Interviewer: What is the starting design, and how does it sit on its target?

Designer: It is a 93-residue helical minibinder against MORN repeat-containing protein 2. All structures and binding outcomes here come from computation, not measurement.

Interviewer: The target sequence is MPAPPVLKGVYIFPNGDRYDGEYVMIDGNLQRNGYGTHTTPDGHRYEGQWIADRMLGKGCLTHPSGASYDGEFMDNKFHGRGKYSWPDGSYVMCNFNDNLLNGQGTYVDPRGQAWVGNFNKLQANNLRFVLNMKT

The starting binder is MSEKSESEKEEEKKEKLNKKIVELSKGILMDNLKFWIRMKMSDSEKAKDEEFREKLNKLFEEVKEELKKVDNVEEAQKVVEKYFEKFLELLEQ

Folding the sequences together gives this model.
Amino acid sequence: MPAPPVLKGVYIFPNGDRYDGEYVMIDGNLQRNGYGTHTTPDGHRYEGQWIADRMLGKGCLTHPSGASYDGEFMDNKFHGRGKYSWPDGSYVMCNFNDNLLNGQGTYVDPRGQAWVGNFNKLQANNLRFVLNMKT
Amino acid sequence: MSEKSESEKEEEKKEKLNKKIVELSKGILMDNLKFWIRMKMSDSEKAKDEEFREKLNKLFEEVKEELKKVDNVEEAQKVVEKYFEKFLELLEQ
């Protein structure tokens, strides 16, 4: 049996959410699959890769607060290399595992000061302050 | 007698950063929980059920209160996971 065709379009979910992108139809049900953007009435937005209705691969998730994640996803969670940014201008670039900081990375605070080192899901370890070379 | 050494000053900066990382992580976890629950409900008929919506709002308030009580990322993650499981139970009722 051939794989189902990848379709593209806009779908409005019963809860008011909107999907604009690639999908497949499996037994009469829409599965987000490929590249697409999902938005919610209260201000969430994910743009990126989908496999079988799950965020998987590269994507960008923005929350109503203005915080955002740009990086790798696995099974709807931050997993792999990514950048999490806050509205105050601070951000962290790190590996993520199961939505949490895990591994080598850099945190930059709202004033532009950087800390580089190993982050694990429990606390930052072996961090050192790094002077900003461009300021 | 009370002057802090360079080592003590570095430990204080590290501790402040760790506390900030914990609070930032709580925010990440809460925001993701909200989005993930909404995604799970996108084509659920319960999304329009007033009683279900009230239970869900109560669940979110409970998550907020529980997150205030924890001071580390591991416990914060356990809170969010517990409440996602509670949400799935509500969804299947």
């Amino acid at each position: 049996m051939p794989a189902p065709p990848v379709l593209k379009g806009v779908y409005i979910f019963p809860n008011g959410d909107r999907y604009d992108g690639e999908y497949v139809m499996i037994d009469g049900n829409l599965q987000r699959n490929g590249y697409g953007t999902h938005t919610t009435p209260d201000g969430h937005r994910y743009e990126g890769q989908w496999i079988a209705d799950r965020m998987l691969g590269k994507g960008c998730l923005t929350h109503p607060s203005g915080a955002s994640y740009d990086g790798e996803f696995m099974d709807n969670k931050f997993h792999g290399r990514g950048k999490y940014s806050w509205p105050d201008g601070s951000y962290v670039m790190c590996n993520f595992n199961d939505n949490l900081l895990n591994g080598q990375g850099t945190y930059v605070d709202p004033r532009g000061q950087a800390w580089v080192g190993n982050f694990n899901k429990l606390q930052a370890n072996n961090l050192r302050f790094v002077l900003n070379m461009k300021t | 007698m009370s002057e802090k050494s360079e080592s003590e000053k570095e430990e204080e900066k590290k501790e402040k950063l760790n506390k900030k990382i914990v609070e930032l992580s709580k925010g990440i976890l809460m925001d993701n929980l909200k989005f993930w629950i909404r995604m799970k409900m996108s084509d659920s008929e319960k999304a329009k059920d007033e009683e279900f919506r009230e239970k869900l709002n109560k669940l979110f308030e409970e998550v907020k209160e529980e997150l205030k009580k924890v001071d580390n990322v591991e416990e914060a993650q356990k809170v969010v996971e517990k409440y996602f499981e509670k949400f799935l139970e509500l969804l299947e009722q």

Which parts meet?

Designer: The binder's first helix lies across the target's strands, with Leu17, Ile21, Leu24, Ile28 and Phe35 against largely aromatic side chains. Binder Asn32 hydrogen-bonds to target His63 and Asn99, and the third helix reaches target Leu100 and Leu122.

Interviewer: Binder Ser42, in the loop after the first helix, rests against target Phe13. Would the Ser42Lys variant outcompete the starting design?

Designer: Yes, the prediction is that it would. Lysine keeps that contact and adds a salt bridge to target Asp53 and a backbone hydrogen bond to Asn15. These probably outweigh the like charge of nearby target Arg32. This variant becomes the parent for further substitutions.

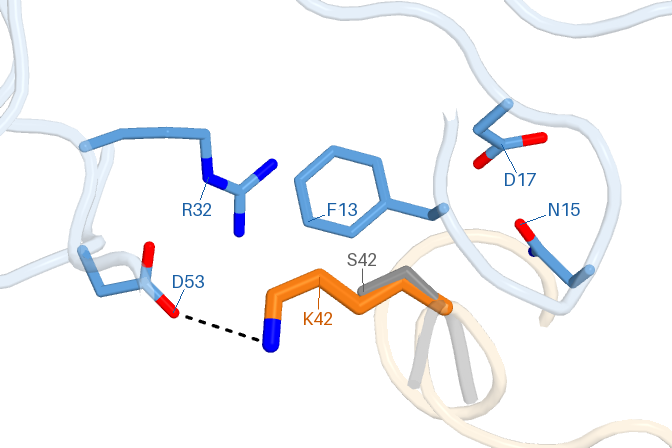
Ser42Lys near target Phe13, Arg32 and Asp53, with the old side chain gray, the new one orange and target residues blue. Dashes in these pictures mark polar contacts in a single prediction; only those that persist from model to model count as bonds in the text.

Interviewer: How do Lys13Trp, Ile21Asp and Ile28Trp compare with the parent? Lys13 grazes target Trp115, Ile21 meets Phe119, and Ile28 sits against Phe78, Tyr84 and Trp86.

Designer: The variant is predicted to underperform badly, although both tryptophans make more contacts. Asp21 loses target Phe119. A charge on this greasy face could be costly, as could crowding by Trp28, but their effects are not separated.

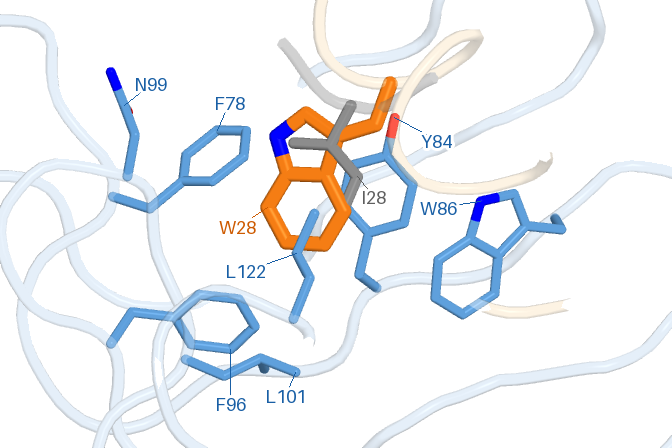
Ile28Trp among target Phe78, Tyr84, Trp86 and Phe96.

Interviewer: Are Arg38Pro, Met41Leu and Glu74Ser neutral together? Arg38 forms a salt bridge with target Asp17 and touches Asn15 and Thr40. Met41 brushes Asn15, and Glu74 has no steady partner.

Designer: No, they are strongly detrimental in the prediction. Pro38 retains only a backbone bond to target Asn15, while the other two hardly touch the target. Proline can disturb a helix, but this variant cannot assign blame.

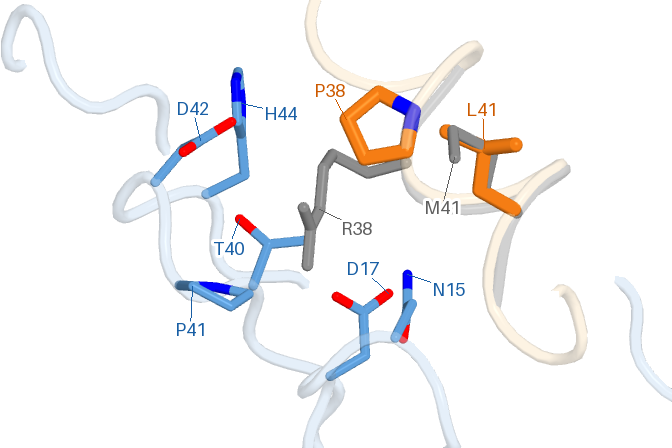
Arg38Pro and Met41Leu near target Asn15, Asp17 and Thr40.

Interviewer: Is binding lower or higher after Val22Phe, Trp36Gln and Val73Gly? Val22 has no stable contact, Trp36 leans on target Lys77, and Val73 on Leu100.

Designer: Higher, as modelled. Phe22 lies against target Gln123, Gly73's backbone hydrogen-bonds to that same residue, and Gln36 bonds to the backbone of target Asn76. Binder Leu24 and Leu29 also gain contacts. The fit seems closer, with the credit belonging to the set. This is the new parent.

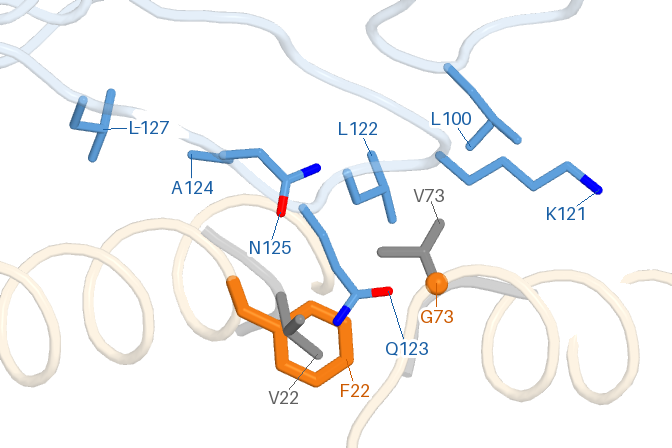
Val73Gly and Val22Phe near target Leu100, Leu122 and Gln123.

Interviewer: Binder Asp31 touches target His63 and hydrogen-bonds to Ser65. How would you classify Asp31Ala?

Designer: Detrimental to predicted affinity. Alanine still touches His63 but cannot bond to Ser65, and binder Gly73 loses its bond too. The polar side chain probably helps hold the helix in position.

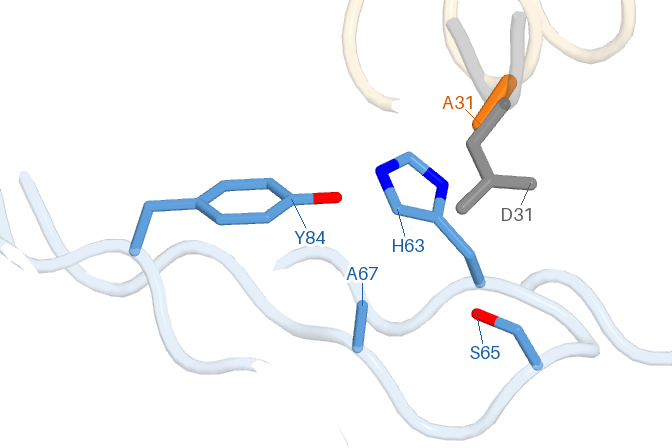
Asp31Ala beside target His63 and Ser65.

Interviewer: Would Leu17Met, Ala76Val and Val80Gln beat the parent? Leu17 contacts target Tyr107, Trp115 and Leu127, while the others have no steady partners.

Designer: Plausibly not; the two look evenly matched. Methionine, also hydrophobic, keeps all three contacts, and Gln80 just brushes target Asn99. Val76 reaches target Leu122 as binder Leu29 loses it, perhaps an even trade. The parent stays.

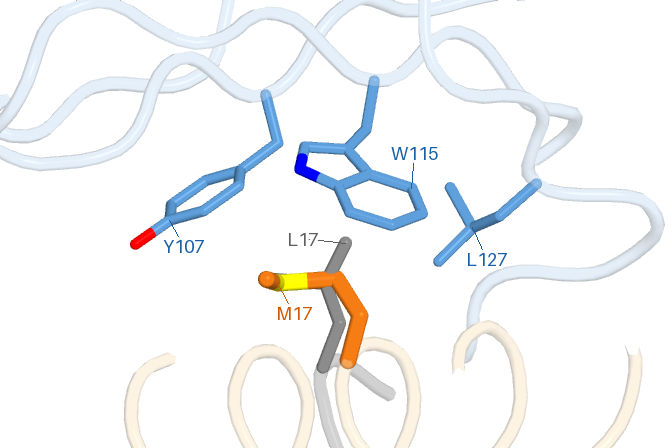
Leu17Met against target Tyr107, Trp115 and Leu127.

Interviewer: What about Arg38Gln alone, at the arginine paired with target Asp17?

Designer: It probably matches the parent. Glutamine hydrogen-bonds to Asp17 and keeps the Thr40 contact and one bond to Asn15, so a positive charge seems unnecessary here.

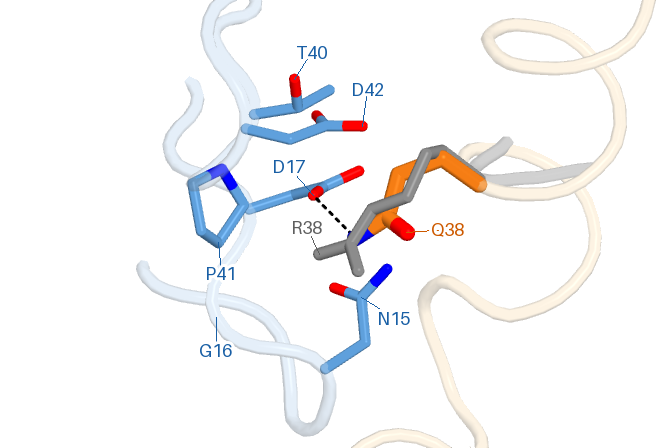
Arg38Gln near target Asn15, Asp17 and Thr40.

Interviewer: Is combining Lys14Glu, Leu17Met and Met39Leu neutral? Lys14 bonds to the backbone of target Leu127, Leu17 occupies the patch around Trp115, and Met39 touches Trp50.

Designer: Yes, it is predicted to be neutral. Glu14 loses the bond, Met17 keeps its partners, and Leu39 meets target Asn76 instead. The lost contacts may be minor or compensated.

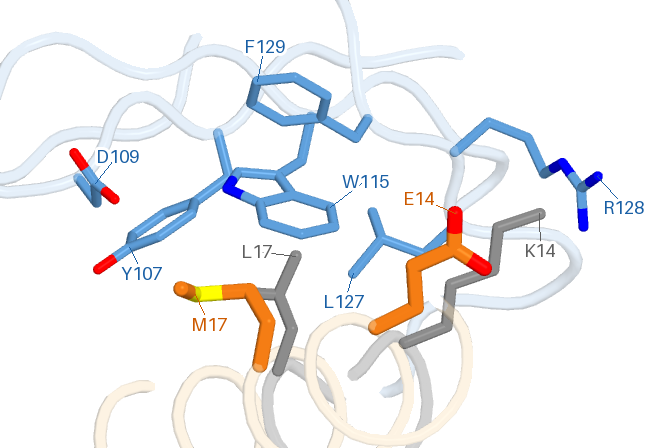
Leu17Met and Lys14Glu near target Tyr107, Trp115 and Leu127.

Interviewer: In this parent, Lys13 rests on target Trp115. Does Lys13Glu lower or raise binding?

Designer: Neither; the computed binding is essentially the same. Glutamate makes no lasting contact, suggesting that this peripheral position contributes little.

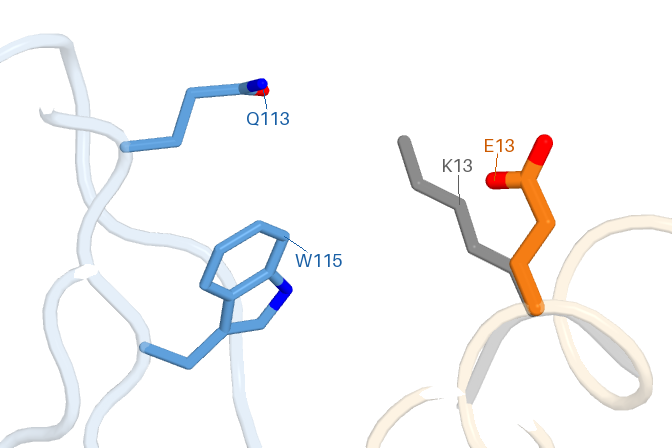
Lys13Glu near target Gln113 and Trp115.

Interviewer: Binder Asn72, in a loop, only skims target Gln123. Is Asn72Gln enhancing, neutral or detrimental?

Designer: Neutral, by prediction. The longer amide skims Gln123 too, apparently finding no new partner.

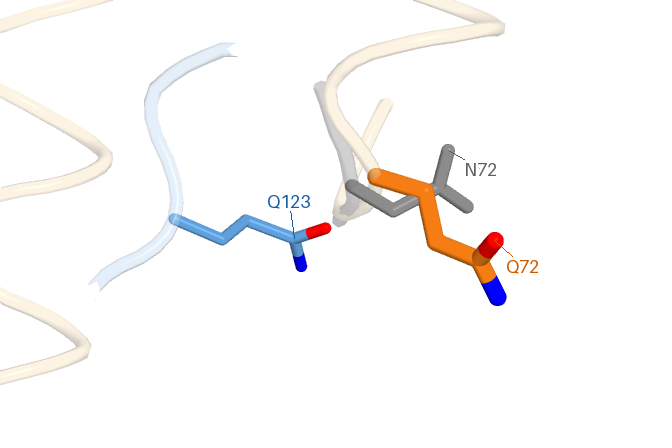
Asn72Gln beside target Gln123.

Interviewer: Would Phe22Ile, Lys42Tyr and Glu45Asn outcompete the parent? Phe22 touches target Gln123, Lys42 pairs with Asp53, and Glu45 meets Pro14.

Designer: No, the variant is expected to lose by a wide margin. Ile22 keeps its contact, but Tyr42 trades the salt bridge for a hydrogen bond and Asn45 leaves target Pro14. Binder Leu24, Asp31 and Arg38 each lose a hydrogen bond. Weaker loop anchoring may unsettle the helix, though no substitution is isolated.

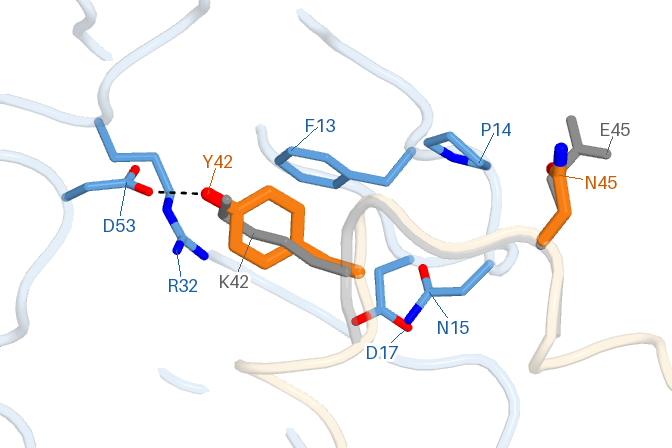
Lys42Tyr and Glu45Asn near target Phe13, Pro14, Arg32 and Asp53.

Interviewer: How do Asn18Asp, Arg38Pro and Lys48Phe fare? Asn18 touches target Ala124, Arg38 pairs with Asp17, and Lys48 bonds to the backbone of Pro14.

Designer: They probably match the parent. Asp18 keeps its contact, Phe48 settles against target Asn15, and Pro38 touches Thr40 and keeps the backbone bond to Asn15. So proline is tolerated in this setting. The earlier drop may involve its companion substitutions or the different parent; the contacts do not settle it.

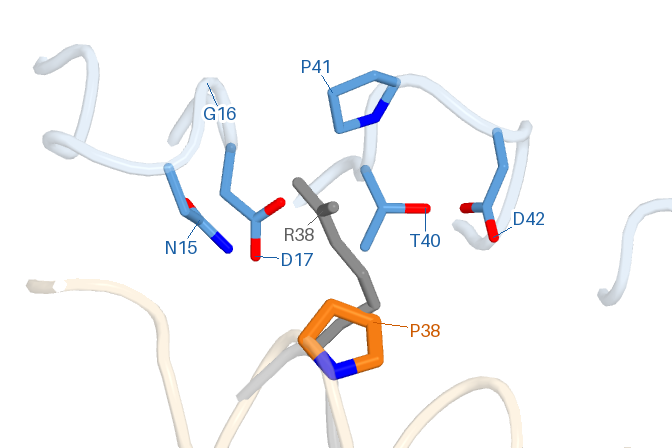
Arg38Pro near target Asn15, Asp17 and Thr40.

Interviewer: Are Lys13Gly, Leu17Val and Leu24Ala neutral? Lys13 and Leu17 share target Trp115, and Leu24 lies against Trp86 and Tyr107.

Designer: No, they are modelled as detrimental. Gly13 hardly reaches the target, and Val17 keeps its partners. Ala24 loses target Tyr107 and its backbone bond to Trp86, while binder Ile28 loses Trp86. Underfilling this aromatic patch is a plausible cause, though glycine may also weaken the helix.

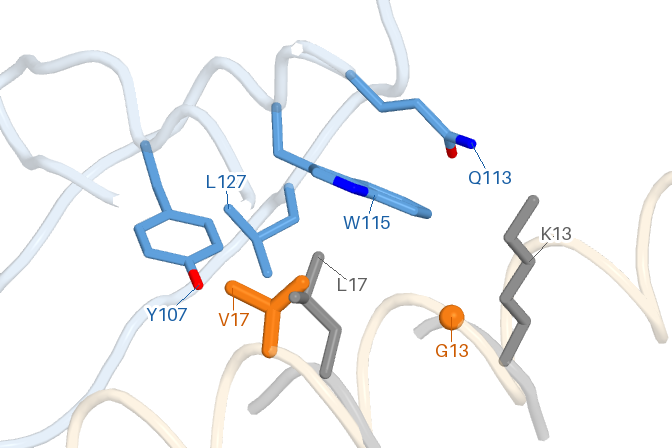
Leu17Val and Lys13Gly near target Tyr107, Trp115 and Leu127.

Interviewer: Which way does binding go with Leu17Met, Leu24Val and Arg38Ala? Both leucines touch target Tyr107, and Arg38 pairs with Asp17.

Designer: Lower, in the prediction. Met17 keeps its contacts, Val24 loses target Tyr107 and the bond to Trp86, and Ala38 only grazes its neighbours. Other variants tolerate Met17 and the loss of Arg38, so I suspect position 24, without being able to clear Ala38.

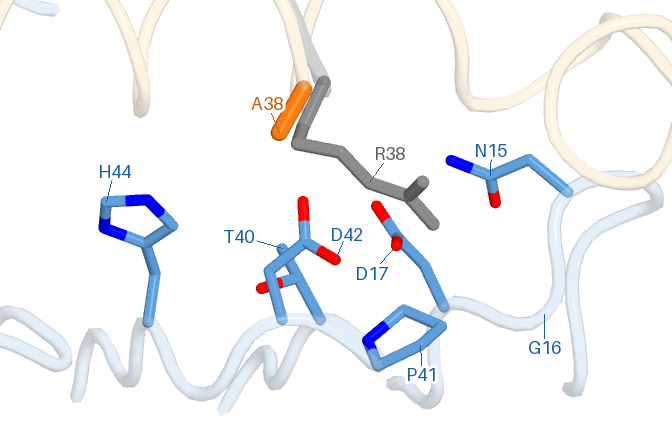
Arg38Ala near target Asn15, Asp17, Thr40 and His44.

Interviewer: Binder Ala47 sits in the loop against target Asn15. How would you classify Ala47His?

Designer: Neutral for predicted affinity. Histidine keeps that contact, while binder Lys48 loses its bond to target Pro14. This edge seems forgiving.

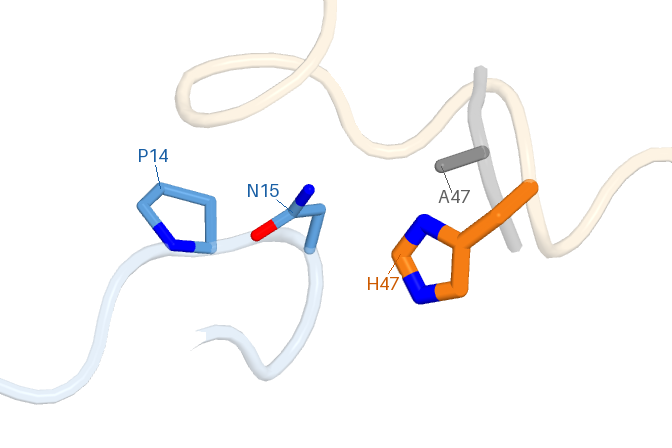
Ala47His beside target Pro14 and Asn15.

Interviewer: Would Ile21Gln, Leu29Phe and Lys42Asp beat the parent? Ile21 now touches target Tyr107, Leu29 meets Leu100 and Leu122, and Lys42 pairs with Asp53.

Designer: No, the variant is predicted to fall far behind. Gln21 moves to target Leu101 and Phe119, Phe29 loses Leu122, and Asp42 pairs with Arg32 instead of Asp53. Binder Leu24 also loses target Tyr107. The new salt bridge apparently cannot offset the disturbed packing, though any of the three could contribute.

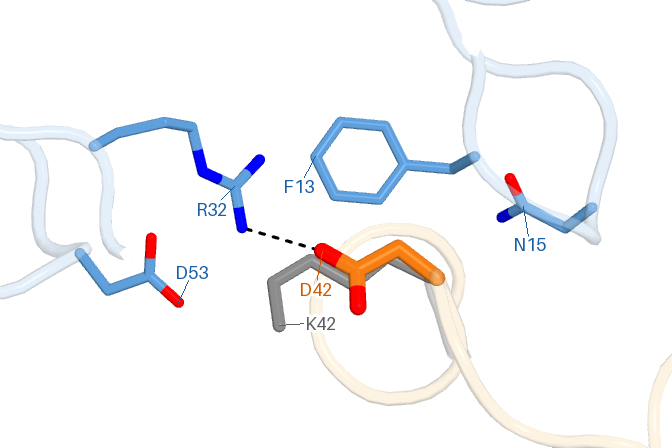
Lys42Asp near target Phe13, Arg32 and Asp53.

Interviewer: Which design is best overall?

Designer: The parent carrying Val22Phe, Trp36Gln, Ser42Lys and Val73Gly. Its predicted binding is far better than the starting design's, and its modelled interface is confident.

Its sequence is MSEKSESEKEEEKKEKLNKKIFELSKGILMDNLKFQIRMKMKDSEKAKDEEFREKLNKLFEEVKEELKKVDNGEEAQKVVEKYFEKFLELLEQ

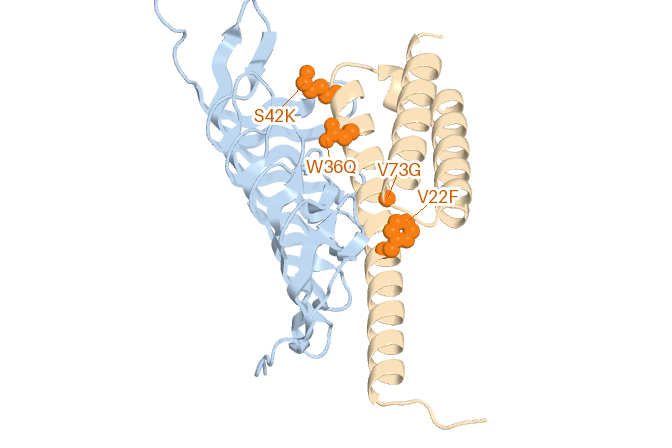
The whole final complex, with the target pale blue, the binder pale orange and side chains that differ from the start as orange spheres.

Interviewer: What does this target want from a binder?

Designer: The predictions favor a helix presenting hydrophobic side chains at 17, 21, 24, 28, 29 and 35 to the target's largely aromatic surface, with leucine at 24 spanning target Trp86 and Tyr107. Binder Asp31 and Asn32 supply central hydrogen bonds, and Lys42 anchors the loop at target Asp53. Phe22, Gln36 and Gly73 are favored as a set. Binder positions 13, 38, 47 and 72 tolerate some change, and 17 accepts methionine.

The predictions argue against alanine at 31. Less certainly, since these changes come in combinations, they also argue against polar residues at 21, smaller ones at 24, bulky aromatics at 28 or 29, and replacing Lys42 with tyrosine or aspartate.